Mutations at the interface between an antibody Fv and a bacterial heme-binding protein

A loop glutamate stands out in the site on the target, a bacterial heme-binding protein: the starting antibody Fv meets it with a salt bridge, hydrogen bonds and hydrophobic packing. All structures described here, like every gain, loss or unchanged result, are computed rather than measured.

Target: MKTRPMLTLDDCRRISAAAEAEAKRNNWNVCIAILDDGGHLLHLARMDGASPANARIAVEKGRTAAESRRSSAVWEERIKAGRNSMLGMPGITPVQGGLPVIVEGICVGGVGVSGVQSHEDEQIAAAGIKVLG

Starting Fv: VH: QVQLVQSGAEVKKPGASVKVSCKASGYIYKHSLMNWMRQAPGQGLEWMGWISIASGRTTYADKFQGRVTFTLDTSISTAYMELSRLRSDDTAVYYCARKDSKLPVPGLVFDIWGQGTLVTVSS VL: DVVMTQSPLSLPVTLGQPASISCRSSQSLSEGIIPPALHWYLQKPGQSPQLLIYLVDTRASGVPDRFSGSGSGTDFTLKISRVEAEDVGVYYCMQSLDLRGTFGQGTKLEIK

Computed backbone of the complex, before any changes:
Amino acid sequence: MKTRPMLTLDDCRRISAAAEAEAKRNNWNVCIAILDDGGHLLHLARMDGASPANARIAVEKGRTAAESRRSSAVWEERIKAGRNSMLGMPGITPVQGGLPVIVEGICVGGVGVSGVQSHEDEQIAAAGIKVLG
Amino acid sequence: QVQLVQSGAEVKKPGASVKVSCKASGYIYKHSLMNWMRQAPGQGLEWMGWISIASGRTTYADKFQGRVTFTLDTSISTAYMELSRLRSDDTAVYYCARKDSKLPVPGLVFDIWGQGTLVTVSS
Amino acid sequence: DVVMTQSPLSLPVTLGQPASISCRSSQSLSEGIIPPALHWYLQKPGQSPQLLIYLVDTRASGVPDRFSGSGSGTDFTLKISRVEAEDVGVYYCMQSLDLRGTFGQGTKLEIK
């Protein structure tokens, strides 16, 4: 059997804290979800002032990124380019704001953010992931 | 905006070794891989292998196994490629390259490249 | 090892005309409907390579929309809808299955 890195709960807390700090610095209220490499929830933070719907949306963006090992924006761009069959894909939430966590070229999980514009959601996710390095 | 700056051109004789450095400036995502490629004059790109920034684990392309060694000096943010028992067909430009932390792509992808180091092997 | 074969190796093109570059792998890169790790690089004269397209069809930052990628399985294509003078250089496809990279031989694009 092969071994691989995996996110610990402590890693998730560090990612979540960094993502929340980025959101606070911009006066944004969001939900921040961290998923394992199989798309199962490890950690969720809902900032005060974030809409309740954004908790589930953040999880779904992060799950999409973790399971597909691709940014959720990739799927959104393909729909914009006219590949509408993507709308019927089970398990894909094709909205920017989910990023895979890549460690040494391997996807070990995903981070999903929801609560502001999609590119701002992604900015927050990226700020969280950077804490690992 | 990470920059990769490589050491200067080298001239070596057959049988010698060469050690090329690749220094990163700016933010370094430690969970990425530093890759090495080479390009002989008038030829295509050839992947030589990678070293993990975090752990120092290496993978070498089969062609170079046994002749190439990748190392790190993390205190000065520098990676090294050493190629031994040089032959005239090792004359090439050698590149280091890596992925930016912002590029959310699995596998090997290189959006940050060094400027290249010409190594000339001549008798 | 996976072998990547590009066609053509030399591509003279008239300014403003389309160009197409083919890349074939010796084994399938397919991950079903998920885009595989197949990337395109451009090396302009005297420069280091630059990432052009990643994951088959996603343009890298700053790459004009006249560049597009497509393909699946073993067959991948890079297209330029209207060639400009700045597009001159050598184009490489590259795969990275199992964290081991393989480049195609390169396609030299020139203005005729």
């Amino acid at each position: 059997m092969k071994t691989r890195p995996m996110l610990t709960l402590d890693d998730c807390r560090r990612i979540s804290a960094a993502a929340e700090a980025e959101a606070k610095r911009n006066n944004w209220n969001v939900c921040i979800a961290i998923l394992d490499d199989g798309g199962h929830l490890l950690h969720l933070a809902r900032m005060d002032g974030a809409s309740p719907a954004n908790a589930r949306i953040a999880v779904e963006k992060g799950r999409t990124a973790a399971e597909s090992r691709r940014s959720s924006a990739v799927w959104e761009e393909r729909i914009k380019a006219g590949r509408n069959s993507m709308l019927g894909m089970p398990g894909i939430t094709p909205v920017q704001g989910g990023l895979p966590v890549i460690v040494e070229g391997i996807c070990v999980g995903g981070v999903g953010v929801s609560g502001v514009q999609s590119h701002e959601d992604e900015q927050i996710a990226a700020a969280g992931i950077k804490v690992l390095g | 905006q990470v920059q990769l700056v490589q050491s200067g051109a080298e001239v070596k004789k057959p049988g010698a070794s060469v050690k090329v450095s690749c220094k990163a400036s700016g933010y370094i995502y430690k969970h990425s891989l530093m890759n090495w490629m080479r390009q002989a004059p008038g030829q295509g790109l050839e992947w030589m292998g990678w070293i993990s920034i975090a752990s120092g684990r290496t993978t070498y392309a089969d062609k170079f196994q046994g002749r190439v060694t990748f190392t790190l000096d993390t205190s000065i943010s520098t990676a090294y490629m050493e190629l031994s028992r040089l032959r005239s067909d090792d004359t090439a430009v050698y590149y280091c390259a890596r992925k930016d932390s912002k590029l959310p792509v699995p596998g090997l992808v290189f959006d940050i490249w060094g400027q290249g180091t010409l190594v000339t092997v001549s008798s | 090892d996976v072998v990547m074969t590009q066609s053509p190796l030399s591509l003279p093109v008239t300014l403003g005309q389309p160009a197409s570059i083919s890349c074939r792998s010796s084994q399938s890169l397919s991950e079903g409907i998920i885009p595989p790790a197949l990337h395109w690089y451009l090396q302009k004269p005297g420069q280091s390579p630059q990432l052009l397209i990643y994951l088959v069809d996603t343009r890298a930052s700053g790459v004009p929309d006249r560049f597009s990628g497509s393909g699946s399985g073993t067959d991948f294509t890079l297209k330029i809808s209207r060639v400009e003078a700045e597009d001159v250089g050598v184009y490489y496809c590259m795969q990275s299955l199992d964290l081991r990279g393989t480049f195609g031989q390169g396609t030299k694009l020139e203005i005729k």

Binder residues are labelled HC (heavy chain) or LC (light chain) and numbered sequentially along each chain; unlabelled residues belong to the target. The HC surrounds the glutamate, E104, and reaches the nearby strands and C-terminus. The LC lies mainly against R70, W75 and R78.

The first variant changes Y to R at HC position 29 and L to W at HC position 33. HC Y29 hydrogen-bonds to the I102 backbone and rests against L132 and G133, while HC L33 contacts E104. Engineered into the starting design, the mutations greatly loosen predicted binding. No reliable model of the complex emerges. Lost aromatic packing or crowding near E104 could be responsible, and the starting design remains the running best.

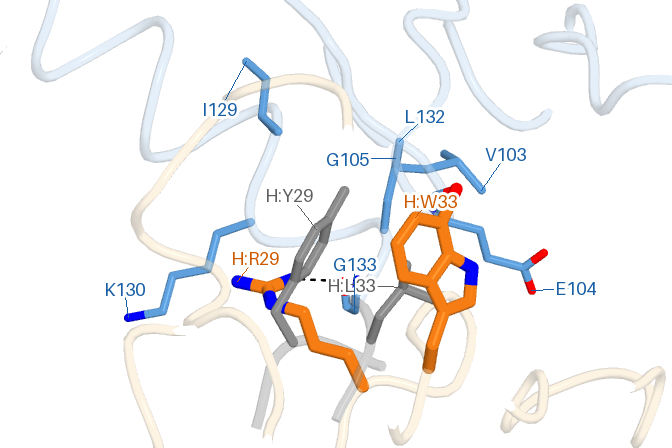
Y to R at HC position 29 and L to W at HC position 33 near E104, L132 and G133, with old side chains gray, new ones orange and target residues blue. Here and below, any dashes link polar atoms that lie close in one sampled model; some don't hold up in repeat predictions, and the text doesn't count them.

The next variant pairs V to F at HC position 105 with L to Q at LC position 55. The valine grazes I102, and the leucine lies against R70. Following these mutations, the complex is predicted to be far less stable. The Fv cannot be placed with confidence, so no contacts are available to explain the loss.

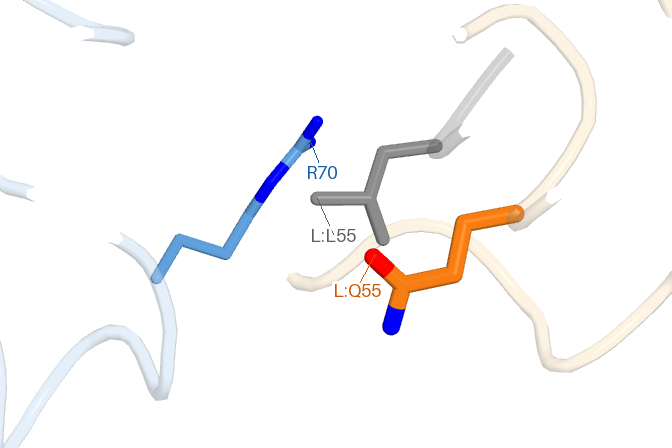
L to Q at LC position 55, beside R70.

Another variant changes P to F at HC position 104 and T to S at LC position 58. The proline, in CDR-H3, sits on the target's strand residues L99 and P100; the threonine has no lasting contact. The binder bearing both mutations is predicted to engage the target more tightly than the running best does, and both are carried forward. HC F104 keeps the strand contacts and extends to A126 and I129 on a helix, while LC S58 stays free of the target. LC I33 also gains packing on W75 and a backbone hydrogen bond to R78, and LC P35 reaches V74. The ring plausibly buries a hydrophobic patch between strand and helix, although its contribution is not isolated.

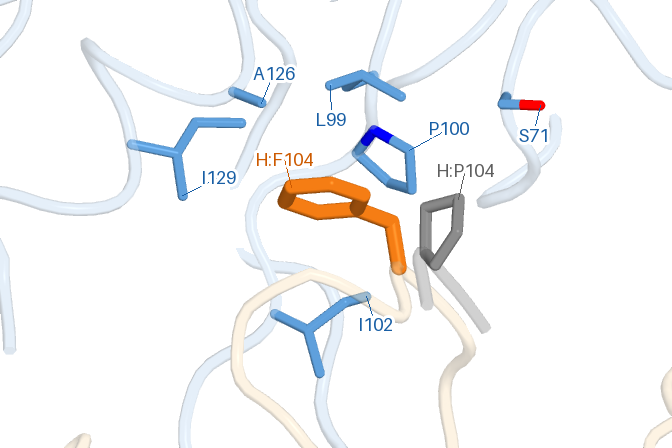
P to F at HC position 104, with the target's L99, P100, A126 and I129.

Y to W at HC position 27 comes next, with L to K at LC position 99. The tyrosine now only brushes K130 and G133, and the leucine covers G105 and I106. After these mutations, the binder is expected to bind about as before, and neither is kept. HC W27 packs more fully on the same residues, and LC K99 retains the leucine's contacts while hydrogen-bonding to the E104 backbone. These added contacts bring no evident benefit.

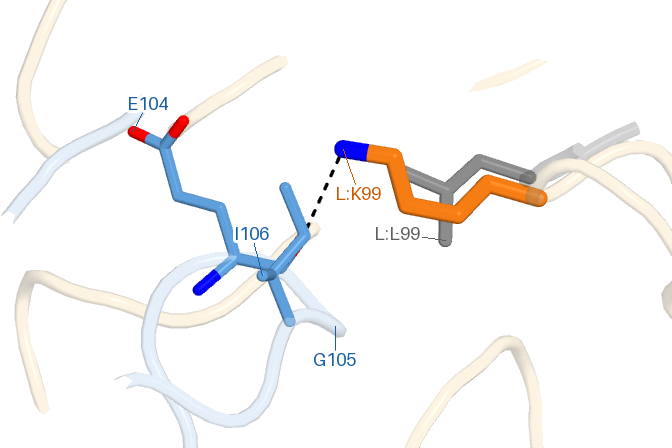
L to K at LC position 99, with E104, G105 and I106.

The following variant changes G to T at HC position 107 and I to L at LC position 34. The glycine forms a backbone-to-backbone hydrogen bond with G105, and the isoleucine touches S68, R70 and W75. The prediction for this pair: a worse binder. HC T107 loses the hydrogen bond, LC L34 loses R70, and LC P35 leaves V74 and W75, although HC S55 gains a hydrogen bond to E104. A branched side chain may prevent the close backbone approach that glycine allows, but the weaker LC packing could also matter.

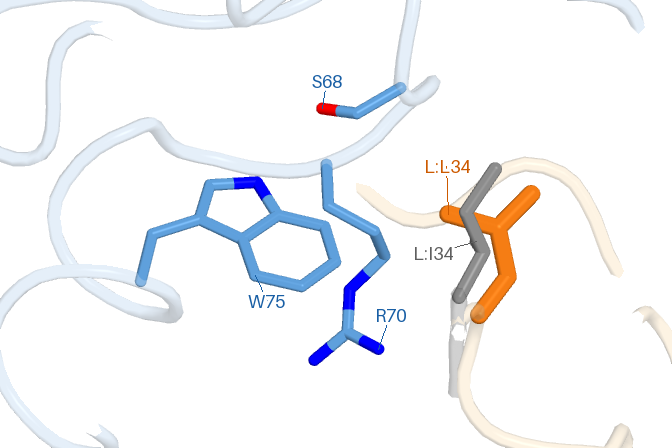
I to L at LC position 34, with S68, R70 and W75.

I to T at HC position 28 is then combined with D to E at LC position 57. The isoleucine makes no persistent contact, whereas the aspartate forms a salt bridge with R78. Engineered into the running best, the mutations roughly preserve predicted binding and are not adopted. HC T28 remains uninvolved and LC E57 keeps the bridge, suggesting that the flexible arginine accommodates either acid.

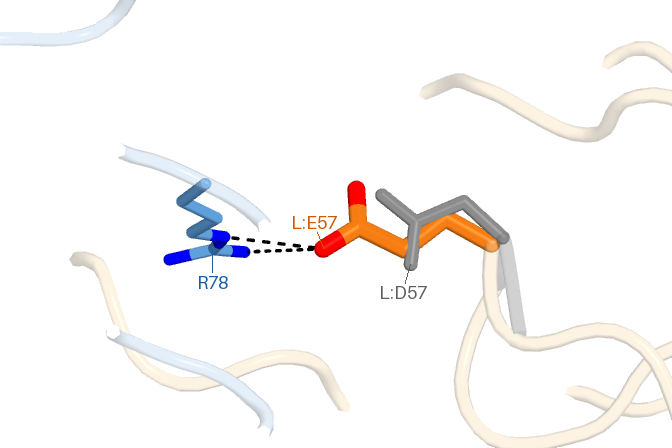
D to E at LC position 57, beside R78.

A further variant changes F to I at HC position 104 and L to I at LC position 55. The phenylalanine spans the target's L99, P100, A126 and I129, and the leucine contacts R70. Following these mutations, the modelled complex is far less stable. HC I104 holds the strand but misses the helix. LC I55 still touches R70, but the LC I33 bond to R78 and the LC P35 contact with V74 disappear. Shorter reach at HC position 104 is a likely contributor.

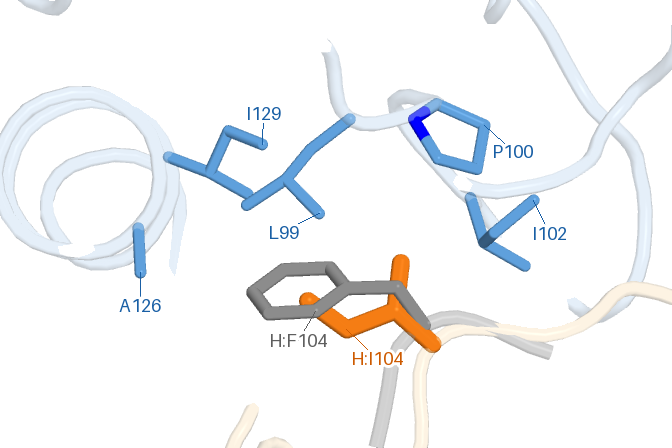
F to I at HC position 104, with the target's L99, P100, A126 and I129.

The next mutations are D to S at LC position 57, where the aspartate pairs with R78, and L to I at LC position 99, where the leucine covers G105 and I106. The binder bearing them is predicted to engage the target about as tightly as the running best, which stays in place. LC I99 keeps the same packing. The salt bridge vanishes and LC P35 also leaves R78, while LC I33 picks up M86. The bridge therefore appears dispensable in this setting.

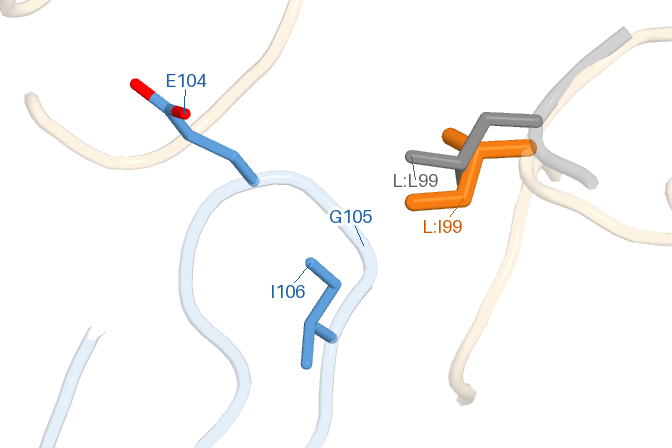
L to I at LC position 99, with E104, G105 and I106.

F to G at HC position 104 is paired with A to P at LC position 37. The phenylalanine bridges strand and helix, and the alanine skims R70. After these mutations, the binder is expected to bind more loosely. HC G104 only grazes P100 and I102, and LC P37 makes no steady contact. CDR-L1 gains contacts with E67, S68 and R69 but loses the LC E31 salt bridge and LC I34 packing at R70, along with the LC I33 bond to R78. Removing the ring probably costs hydrophobic burial. The drop is smaller than in the variant with HC I104, however, so side-chain size alone cannot explain both results.

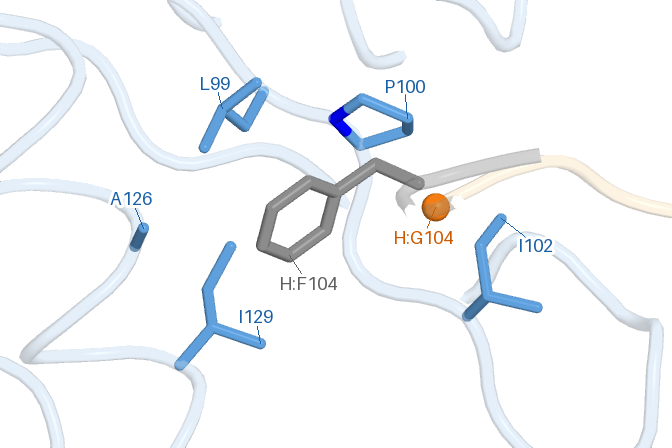
F to G at HC position 104, with the target's L99, P100, I102, A126 and I129.

Within CDR-H3, another variant changes K to E at HC position 102 and F to L at HC position 110. Neither original residue touches the target consistently. The computed result: a better binder, which becomes the running best with both mutations. The new side chains make no steady contact either. Elsewhere, LC I33 gains S68, LC I34 moves from R70 to R69, and LC P35 settles against R70, while the LC E31 salt bridge and the LC I33 bond to R78 are lost. Similar shifts accompany the weaker preceding variant, so the contacts do not explain the gain. An indirect effect on loop shape or overall charge is possible.

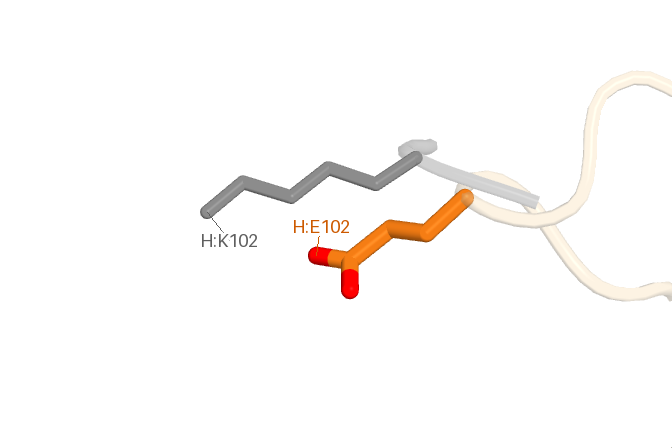
K to E at HC position 102, with no target residue near enough to be drawn.

In CDR-L1, I to L at LC position 33 joins I to A at LC position 34. The first isoleucine rests on S68 and W75, the second on R69. Engineered into the running best, the mutations leave predicted binding about the same and are not retained. LC L33 keeps S68 but loses W75, and LC A34 still reaches R69. A large side chain seems unnecessary at LC position 34 in this arrangement.

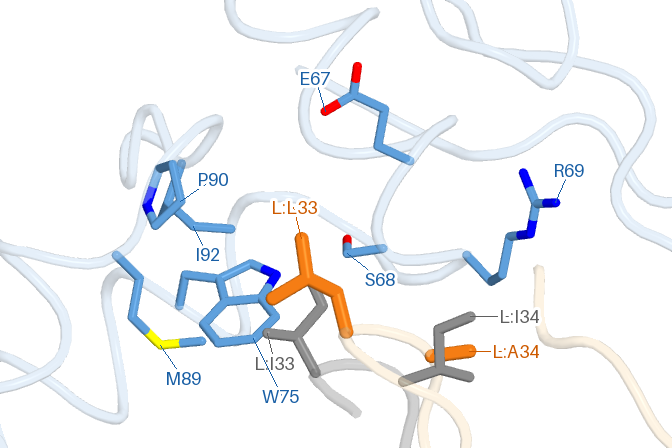
I to L at LC position 33 and I to A at LC position 34, with S68, R69 and W75.

H to N at HC position 31 is tested with D to G at LC position 98. The histidine packs against V103 and L132, hydrogen-bonds to the L132 backbone, and pairs its own backbone with that of E104. The aspartate has no stable contact. Following these mutations, the complex is predicted to be less stable. HC N31 keeps the hydrogen bonds but loses the L132 packing, and LC G98 remains out of contact. HC Y29 loses its bond to I102 and LC I33 leaves S68, although HC S52 and HC S55 add contacts with E104. The histidine ring may supply packing that an amide cannot, though the glycine could also loosen CDR-L3.

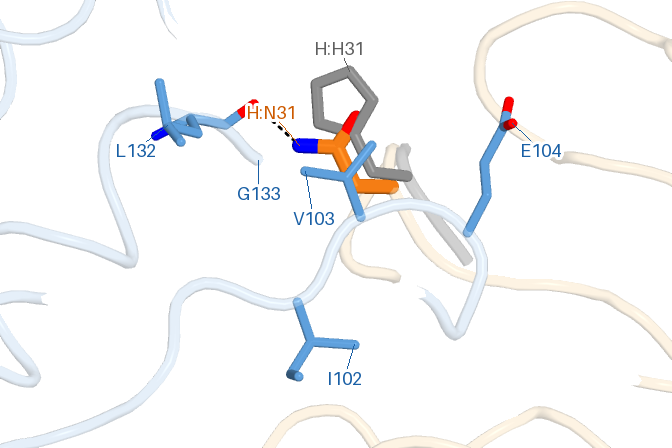
H to N at HC position 31, with V103, E104 and L132.

Another pairing is F to V at HC position 104 with L to Y at LC position 99. The phenylalanine covers the strand and helix patch, and the leucine lies on G105 and I106. The binder bearing these mutations is predicted to engage the target far less tightly than the running best does. Its placement on the target is too uncertain to assign contacts. Valine may be too short for the patch, or tyrosine too bulky for its site.

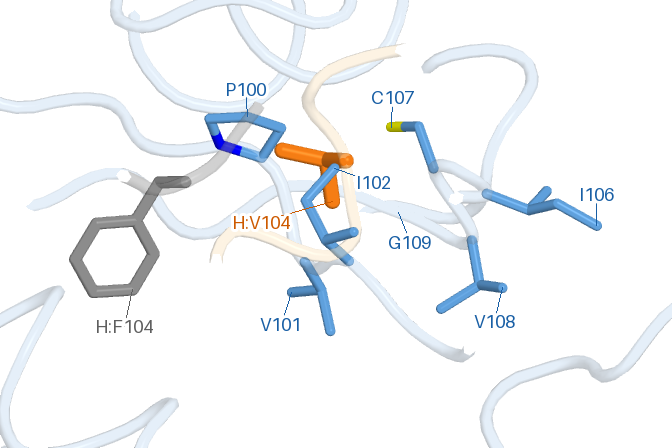
F to V at HC position 104, overlaid on the running best's pose, with P100, I102 and I106.

K to E at HC position 99 is combined with F to Y at HC position 104. The lysine lightly touches I102 and G105, and the phenylalanine contacts the target's L99, P100, A126 and I129. After these mutations, the binder is expected to bind much more loosely. HC Y104 keeps all the ring's contacts, while HC E99 has no steady contact and LC I33 leaves S68. These modest changes do not account for so large a drop. Burying the tyrosine hydroxyl may be costly, or the charge reversal may disturb the base of CDR-H3.

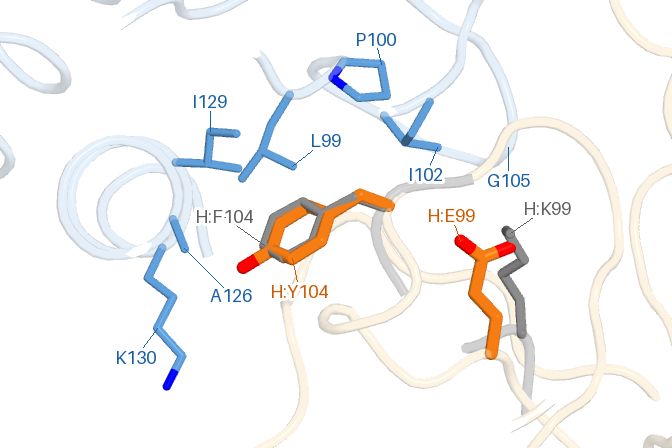
K to E at HC position 99 and F to Y at HC position 104, with P100, I102, G105, A126 and I129.

The best design overall carries K to E at HC position 102, P to F at HC position 104, F to L at HC position 110 and T to S at LC position 58. It is predicted to bind far better than the starting Fv, and its interface is modelled with moderate confidence. In this model LC S58 hydrogen-bonds to R70.

Final Fv: VH: QVQLVQSGAEVKKPGASVKVSCKASGYIYKHSLMNWMRQAPGQGLEWMGWISIASGRTTYADKFQGRVTFTLDTSISTAYMELSRLRSDDTAVYYCARKDSELFVPGLVLDIWGQGTLVTVSS VL: DVVMTQSPLSLPVTLGQPASISCRSSQSLSEGIIPPALHWYLQKPGQSPQLLIYLVDSRASGVPDRFSGSGSGTDFTLKISRVEAEDVGVYYCMQSLDLRGTFGQGTKLEIK

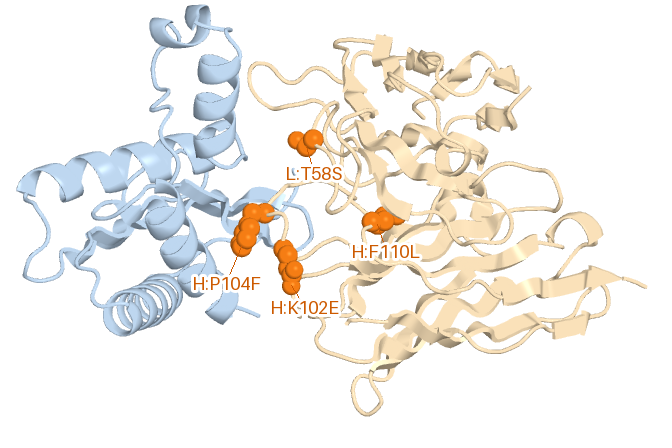
The whole final complex, with the target pale blue, the binder pale orange and the side chains that differ from the start as orange spheres.

For this target, the predictions favor phenylalanine at HC position 104, reaching from the target's L99 and P100 to A126 and I129. They also favor keeping the arrangement around the E104 loop and the C-terminus: glycine at HC position 107 for backbone pairing with G105, the rings of HC Y29 and HC H31 against L132, and the aliphatic HC L33 beside E104. HC S52 and HC R57 provide polar partners for that glutamate, though neither is varied. Glutamate at HC position 102 and leucine at HC position 110 are favored as a pair, despite lacking direct contacts.

The LC appears more permissive at positions 33, 34 and 57, and at position 99 it accepts leucine, isoleucine or lysine. Leucine remains the safest choice at LC position 55, against R70. The predictions argue against smaller or more polar replacements for HC F104, a branched residue at HC position 107, charge reversal at HC position 99, and large aromatics at HC positions 33 and 105 or LC position 99. Because the mutations come in pairs, each preference for a single position remains an inference.